# Changes to a nanobody directed at Phosphoprotein 3

The target is Phosphoprotein 3 (GPP34) from Propionibacterium, possibly a single domain of it.

Target sequence: MEHTVDLAGEYLLLVLDDHKGGFRQDLTTIDYTVAAAELVDLVGMGALEFTGTGENRTFVPGEKAPQDPLLAELAELAAGRSYDEAITALSGGVSVGDDKPRSLRSLELERLVNAGILRAQHGKLLGLIPRTRYPQADPTVELELRARLSGALVGTTDLDDRSRALIALLYAAHALGKAFPDLDQKRIWRRGKEIANESWEDDGLALALAQYATYMATLSAASLGR

Starting nanobody, numbered sequentially along the chain: QVQLVESGGALVQPGGSLRLSCAASGFTVSTYSMRWYRQAPGKEREWVAGIVYINGITSYEDSVEGRFTISRDDARNTVYLQMNSLKPEDTAVYYCTKYSRSGPWGPYETYWGQGTQVTVSS

Here is the predicted structure of the unmutated complex.
């Protein structure tokens, strides 16, 4: 069994609420943030690059093709699009092959179940409405993830660029407090802001994260739908 | 070159004990989260126990909690699974696993040993 956890999968682990059976953040924001995490992964691995400047900036294929079939499909969908167009397309549901559209959130949760990290429990809300819960099957993954990130948020532990990008996404999505409800909220907000705003060696990563922060700020100025 | 070699699997009576060993080479066990999985005949691999390298926190699947203990010996670069009060349903191939990334921007992946057979006669 291959046990693969991409950046979107890590984000989902942080915003799942095992006790309440739902998410710690609204689903619309989750769908945007999963899409942003996918694009950060694609840029970080070298499968997508930016071309052009300003408003004409678009994604183009990079030198490395993803081995992951989902990520390969997402790279193809994002190519030729601006950042805003790519985020909107990816957050609105994707079709793989001739299947009907599915949310990336659902696809990534299914991948975590197939990897043996989560378990799917199908049930009904109020006995009528289908509802799936995702308890931990292998809690080691989330326990390590939380130890790694909290060490940077409330201490002085350095992070690699991939883990730092996850904190930047959480910060931009206003999800730090929701992901870490038991930590000092002022401290993690200040520390998350510092981590998100420090310089990045990879120009593509810096740009992808900055554009997501702008996208989320624009959505906050206009009331988000559900 | 990353290698995980499990040993210590045996045929044992119900109620007996075994200690499984996972000798690691190509990396230092104390710098990665390590886990034990098992696979019974005709079933999928399932998580059994884990140890988080950052803070040493251990966790266990419900059916083995209180009976199994994961530990590591950093001097020997080895992970252990002490299994007490063994039951026929513990019969499985046991795998040691390492959780890490394969490259600078790769996803986190699980690396598997070849496994060791534990049989609890019933």
């Amino acid at each position: 069994m291959e046990h693969t956890v991409d950046l979107a999968g890590e984000y989902l682990l942080l915003v799942l609420d095992d006790h309440k059976g739902g998410f710690r953040q609204d689903l619309t924001t989750i769908d945007y943030t999963v899409a942003a995490a996918e694009l950060v992964d694609l840029v970080g691995m070298g499968a997508l690059e930016f071309t052009g400047t300003g408003e004409n900036r678009t994604f183009v294929p990079g030198e490395k093709a993803p081995q992951d079939p989902l990520l390969a499909e997402l790279a193809e969908l994002a190519a030729g699009r601006s950042y805003d167009e790519a985020i909107t397309a990816l957050s609105g549901g994707v079709s793989v092959g001739d299947d009907k559209p599915r949310s990336l959130r659902s696809l990534e949760l299914e991948r975590l179940v197939n990897a043996g990290i989560l378990r799917a429990q199908h049930g009904k809300l109020l006995g009528l409405i289908p509802r799936t819960r995702y308890p931990q099957a292998d809690p080691t993954v989330e326990l390590e993830l939380r130890a790694r990130l909290s060490g940077a948020l409330v201490g002085t532990t350095d992070l690699d660029d991939r883990s730092r990008a996850l904190i930047a996404l959480l910060y931009a999505a206003h999800a730090l407090g929701k992901a870490f409800p038991d930590l000092d909220q002022k401290r993690i907000w200040r520390r998350g802001k510092e981590i998100a705003n420090e310089s990045w060696e990879d120009d593509g990563l810096a740009l992808a994260l900055a554009q997501y922060a702008t996208y989320m700020a624009t959505l906050s100025a206009a009331s988000l739908g559900r | 070159q990353v290698q995980l070699v499990e040993s210590g699997g045996a045929l044992v009576q119900p109620g007996g004990s075994l200690r499984l060993s996972c000798a690691a080479s190509g990396f230092t066990v104390s710098t990665y989260s390590m886990r034990w999985y098992r696979q019974a005949p005709g079933k999928e691999r399932e998580w059994v126990a884990g140890i988080v390298y950052i803070n040493g926190i251990t966790s266990y699947e419900d059916s083995v909690e209180g009976r199994f203990t994961i530990s590591r010996d950093d001097a020997r670069n080895t992970v252990y699974l002490q299994m007490n009060s063994l039951k026929p349903e513990d019969t499985a191939v046991y795998y040691c696993t390492k959780y890490s990334r394969s490259g600078p921007w790769g996803p986190y992946e699980t690396y598997w040993g070849q496994g060791t057979q534990v049989t609890v006669s019933s």

All structures and binding outcomes described here are computed predictions, not measurements.

## Round 1: Y108N

Y108N, in CDR3, sharply decreases predicted affinity and is discarded. The tyrosine lies against target E10, R148 and R162, hydrogen-bonds to R148 and pairs its backbone with V5. With asparagine, the binder cannot be placed reliably, suggesting that a short amide cannot replace the ring's broad surface.

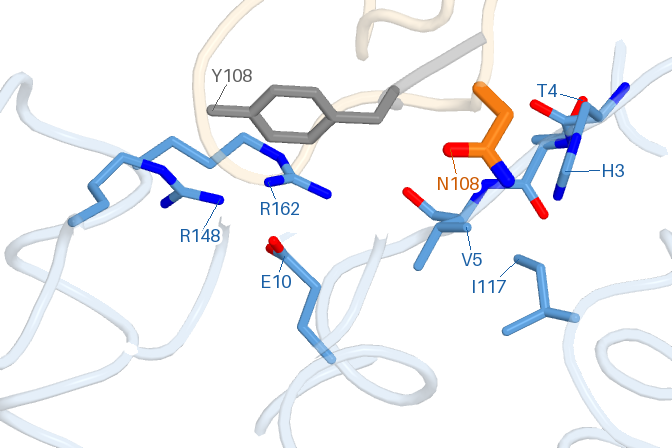
Y108N overlaid on the earlier pose near target V5, E10, R148 and R162, with the old side chain gray, the new one orange and target residues blue. Each close-up shows one of several predicted models, with close polar atoms joined by dashes; a bond that most other predictions lack is treated as absent in the text.

## Round 2: G56D

G56D, in CDR2, comes out ahead in the prediction and becomes the running best. Neither residue touches the target consistently, so contacts do not explain the gain.

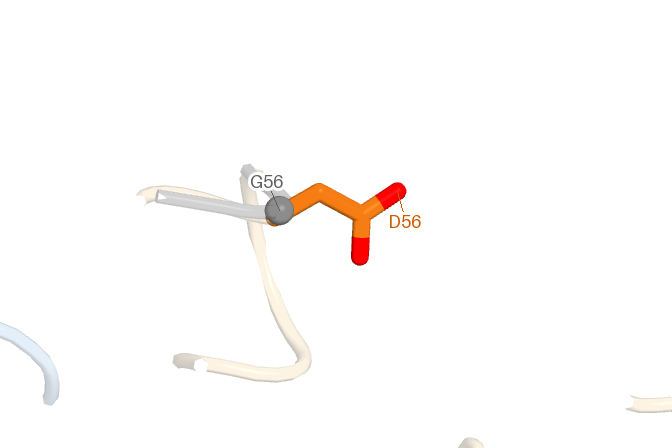
G56D, with no target residue near enough to draw.

## Round 3: R35H/V52F/R101W

The predicted effect of R35H/V52F/R101W is strongly negative, and the set is dropped. In CDR1, H35 loses arginine's salt bridge to target D138 and bonds to E144 instead. F52 (CDR2) adds contact with target A147, and W101 (CDR3) meets target R148, D160 and R162. The binder shifts, separating framework W47 from D138. No single change can be blamed.

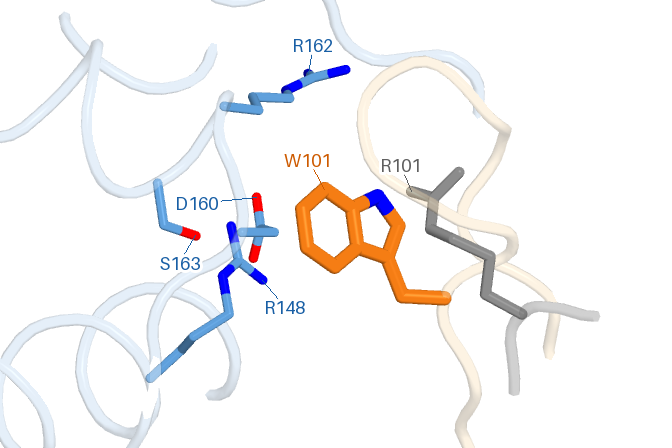
R101W near target R148, D160 and R162, with the old binder overlaid on the new pose.

## Round 4: W105F

Predicted affinity increases with W105F, which is kept. Both rings at this CDR3 position sit among target V40, D41, G44, D161, R162 and L205, but phenylalanine trades M45 for A165. The binder's G106 backbone also gains a hydrogen bond to target D41. The smaller ring probably fits better between these helices.

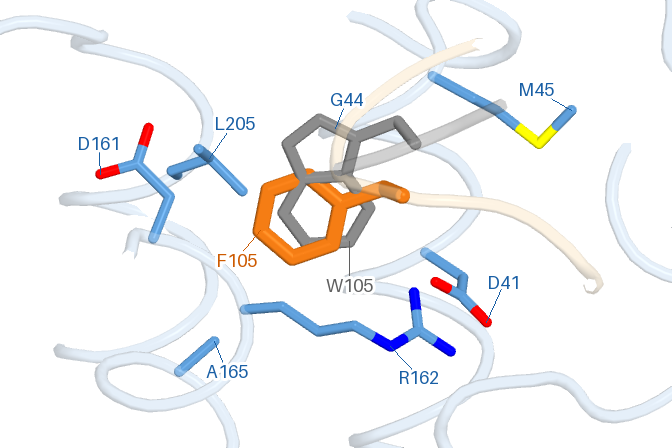
W105F among target D41, G44, M45, R162, A165 and L205.

## Round 5: R35N/I54Y/F105Y

R35N/I54Y/F105Y comes out far behind in the prediction and is rejected. No dependable pose emerges. The set removes the charge facing target D138, enlarges the CDR2 residue against target A147 and R148, and adds a hydroxyl to the ring between the helices. Any of these could contribute.

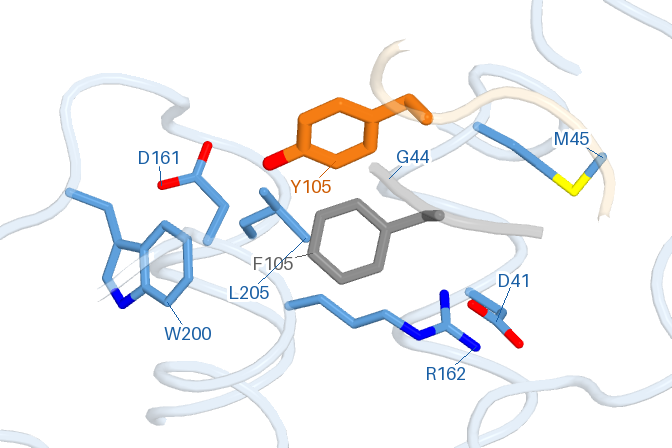
F105Y overlaid on the earlier pose near target D41, R162, W200 and L205.

## Round 6: S33R/Y99T/P107Y

With S33R/Y99T/P107Y, predicted affinity decreases greatly, and the running best stands. Beforehand, S33 (CDR1) hydrogen-bonds to target E144, while in CDR3 Y99 touches target V141 and P107 touches target D6 and L71. The variant docks differently, with R33 and T99 against target E63 and Y107 lacking a stable partner.

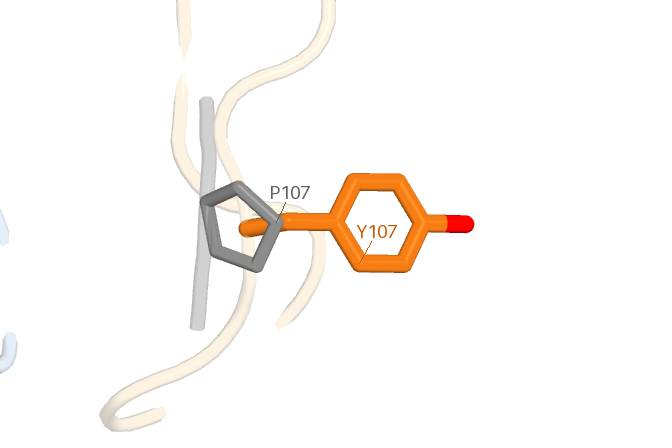
P107Y with the old binder overlaid on the new pose and no target residue close enough to show.

## Round 7: S33G/Y99E/G106L

S33G/Y99E/G106L has a large negative predicted effect and is dropped. The binder's placement becomes uncertain. G33 lacks the hydroxyl for target E144, and E99 brings an acid toward an already acidic surface. Leucine may also distort the loop where G106's backbone bonds to target D41 and R162.

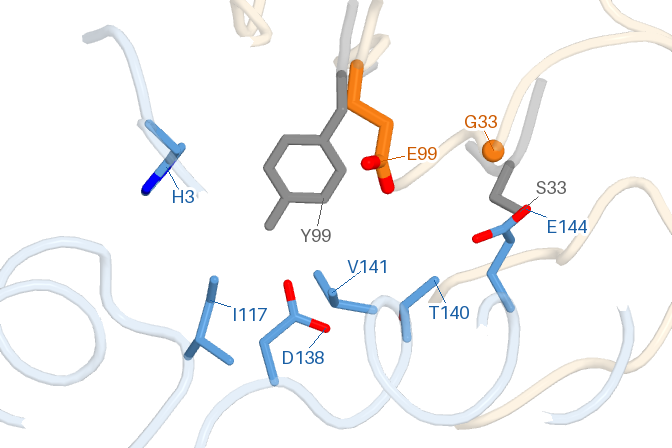
Y99E and S33G near target D138, T140, V141 and E144.

## Round 8: T110I

T110I, in CDR3, leaves predicted affinity about unchanged and is not kept. Neither side chain engages the target steadily. Elsewhere, binder R101 gains a salt bridge to target E10 while binder G106 loses its bond to target R162, differences that may offset each other.

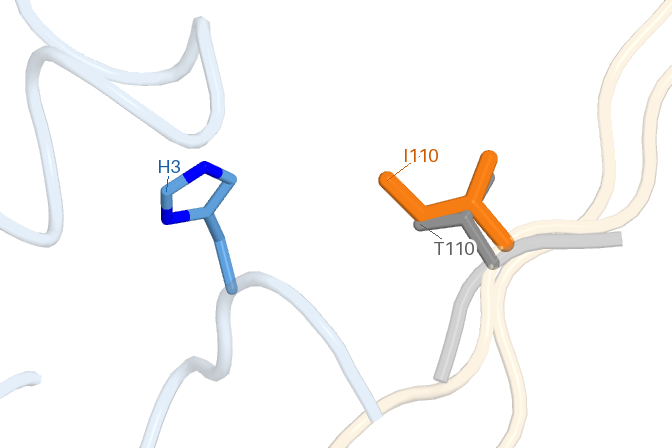
T110I near target H3.

## Round 9: P104I

P104I, also in CDR3, comes out level in the prediction and is set aside. Isoleucine retains the backbone hydrogen bond to target R162 and adds packing against D161 and R162, apparently too little to matter alone.

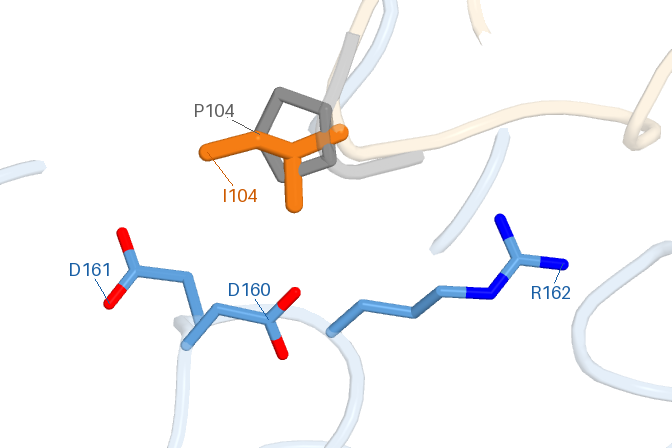
P104I beside target D160, D161 and R162.

## Round 10: V52T

Predicted affinity decreases steeply with V52T, so valine stays. It rests against target L143 and E144, whereas the threonine variant finds no convincing pose. Because the two side chains are similar in shape, the likely cost is burying a hydroxyl in place of a methyl group.

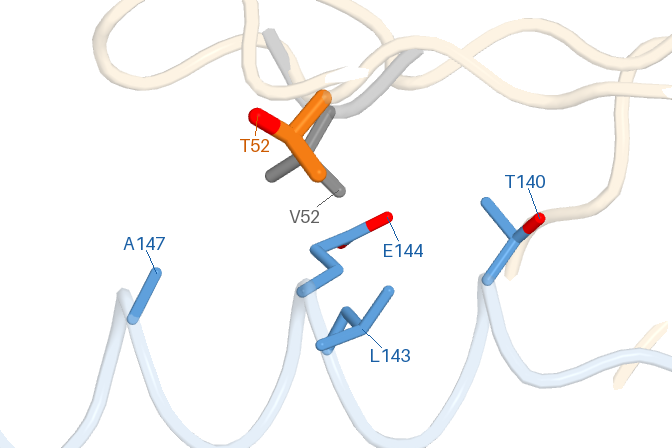
V52T overlaid on the earlier pose near target T140, L143, E144 and A147.

## Round 11: S33K/F105W/P107Y

S33K/F105W/P107Y falls far behind in the prediction and is discarded. The complex is too uncertain to yield contacts. Lysine replaces the small partner of target E144, tyrosine replaces the proline against target D6 and L71, and position 105 regains its less favored ring. Crowding is plausible.

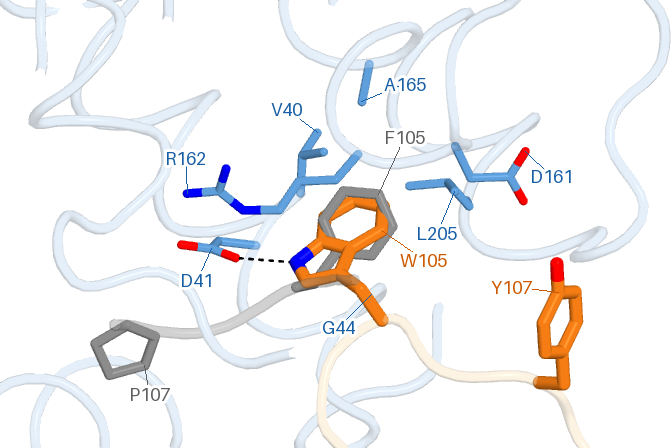
F105W and P107Y with target V40, D41, G44, R162 and L205.

## Round 12: S33Y/V52Y/P107N

For S33Y/V52Y/P107N the predicted effect is strongly negative, and nothing carries forward. Again the binder has no reliable placement. Two compact residues facing target E144 become bulky rings, and asparagine gives up proline's rigidity beside target L71. Their effects cannot be separated.

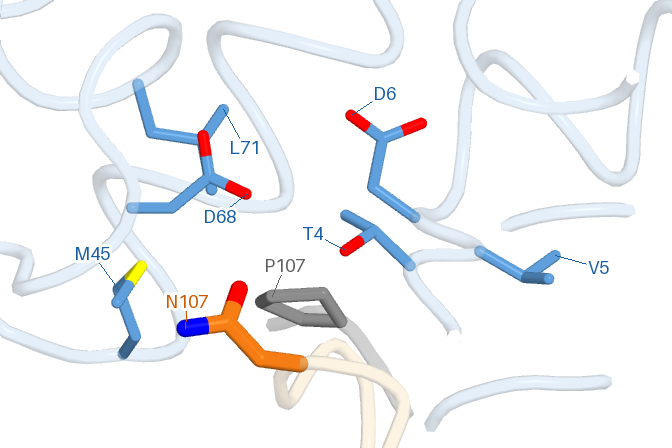
P107N overlaid on the earlier pose near target D6, M45, D68 and L71.

## Round 13: I54Q

The predicted effect of I54Q is neutral, and isoleucine stays. Glutamine exchanges contact with target A147 and R148 for a hydrogen bond to E144, while binder S33 loses its own bond to that glutamate. The new bond seems merely to replace an existing one.

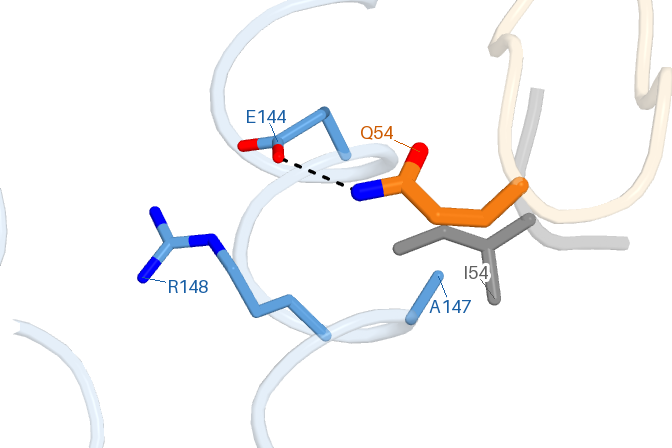
I54Q beside target E144, A147 and R148.

## Round 14: S33R/R35Y/Y99R

S33R/R35Y/Y99R greatly decreases predicted affinity and is rejected. These positions leave target E144, D138 and V141, respectively, and gather around target E63 in another pose. R99 forms salt bridges with target E49 and E63, which evidently do not compensate for the original site.

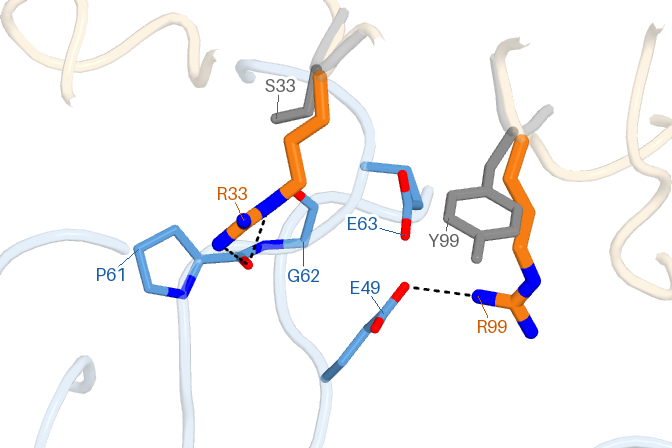
Y99R and S33R near target E49, P61, G62 and E63, with the old binder overlaid on the new pose.

## Round 15: S102D/P104I/E109Y

S102D/P104I/E109Y, all in CDR3, comes out ahead in the prediction and becomes the running best. I104 lies against target D161 and R162, position 102 still makes no lasting contact, and Y109 only grazes target E2 and T4, as glutamate did H3. Binder R101 gains a salt bridge to target D160, and binder Y99 reaches target I117. Since P104I alone is neutral, the gain presumably needs at least one other change, perhaps through loop shape.

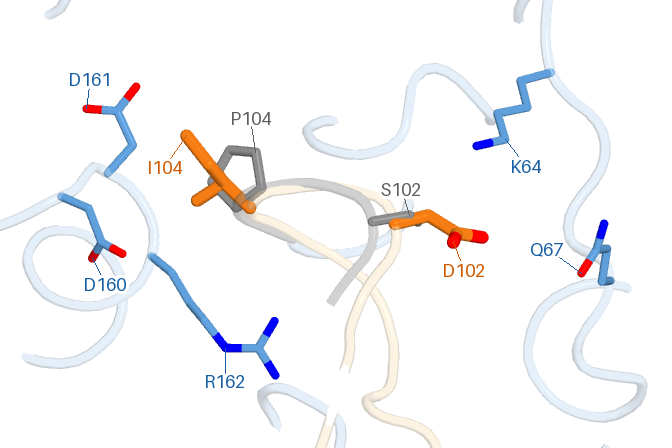
P104I and S102D with target K64, Q67, D160, D161 and R162.

## Round 16: R35Y

R35Y has a large negative predicted effect, so arginine stays. Tyrosine still touches target T140 but cannot form the salt bridge to D138, and binder S33 loses its bond to target E144. This single change suggests that the charge pair matters, consistent with every set that replaces R35.

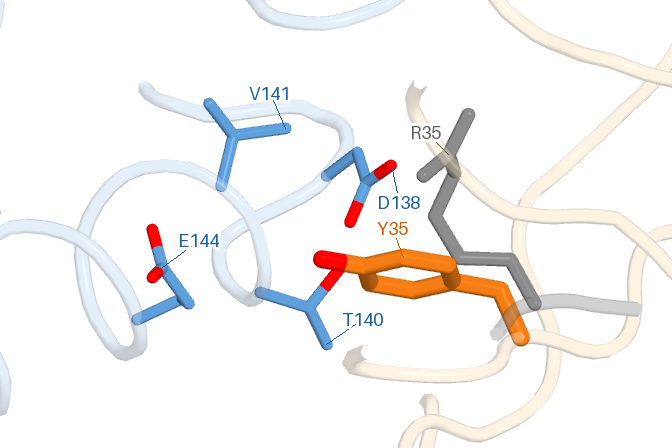
R35Y near target D138, T140, V141 and E144.

## Round 17: I104P/F105W/Y109E

Predicted affinity decreases with I104P/F105W/Y109E, and these reversions are dropped. P104 only brushes target R162, while E109 touches target T4. W105 hydrogen-bonds to target D41 but loses A165, and binder G106 loses its bond to D41. This agrees with round 4, although no change is isolated here.

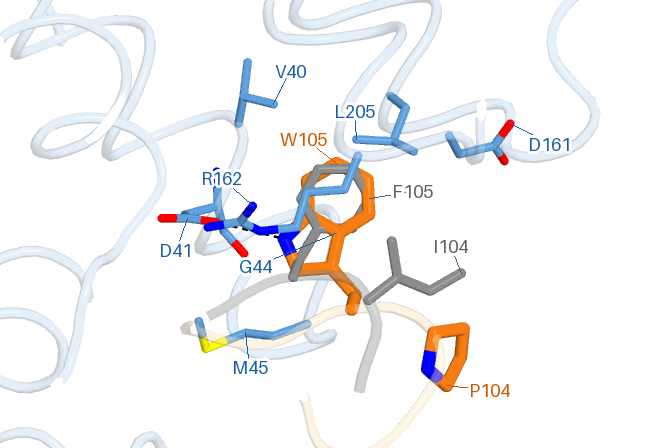
F105W and I104P among target V40, D41, M45, D161 and R162.

## Final design: G56D/S102D/P104I/W105F/E109Y

The overall best is the round 15 design, which comes out far ahead of the start in the prediction.

Final sequence: QVQLVESGGALVQPGGSLRLSCAASGFTVSTYSMRWYRQAPGKEREWVAGIVYINDITSYEDSVEGRFTISRDDARNTVYLQMNSLKPEDTAVYYCTKYSRDGIFGPYYTYWGQGTQVTVSS

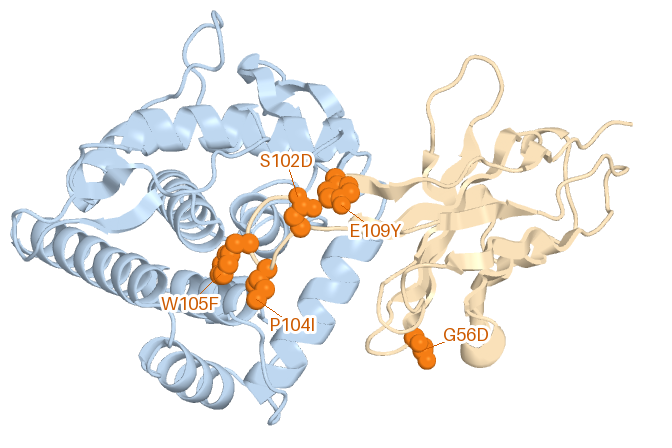
The final complex, with the target pale blue, the binder pale orange and side chains differing from the start as orange spheres.

## What the predictions favor

Along target D138 to R148, the predictions favor a positive charge at binder position 35, where arginine pairs with D138 alongside hydrogen bonds from framework Y37 and W47. They also favor a small nonpolar residue at 52 against target L143. Binder position 54 accepts isoleucine or glutamine.

In CDR3, they favor phenylalanine over tryptophan at 105, between target V40, A165 and L205, and tyrosine at 108 against target V5 and R162. Binder D56 and the D102/I104/Y109 combination help for less clear reasons. Binder S33, Y99, G106 and P107 all contact the target and appear worth keeping, though they are changed only in combinations.

The predictions disfavor removing the charge at 35, adding a hydroxyl at 52 and shrinking 108 to an amide. Sets with a large residue at 33 also fall far behind, and new hydrogen bonds or salt bridges do not by themselves ensure higher predicted affinity.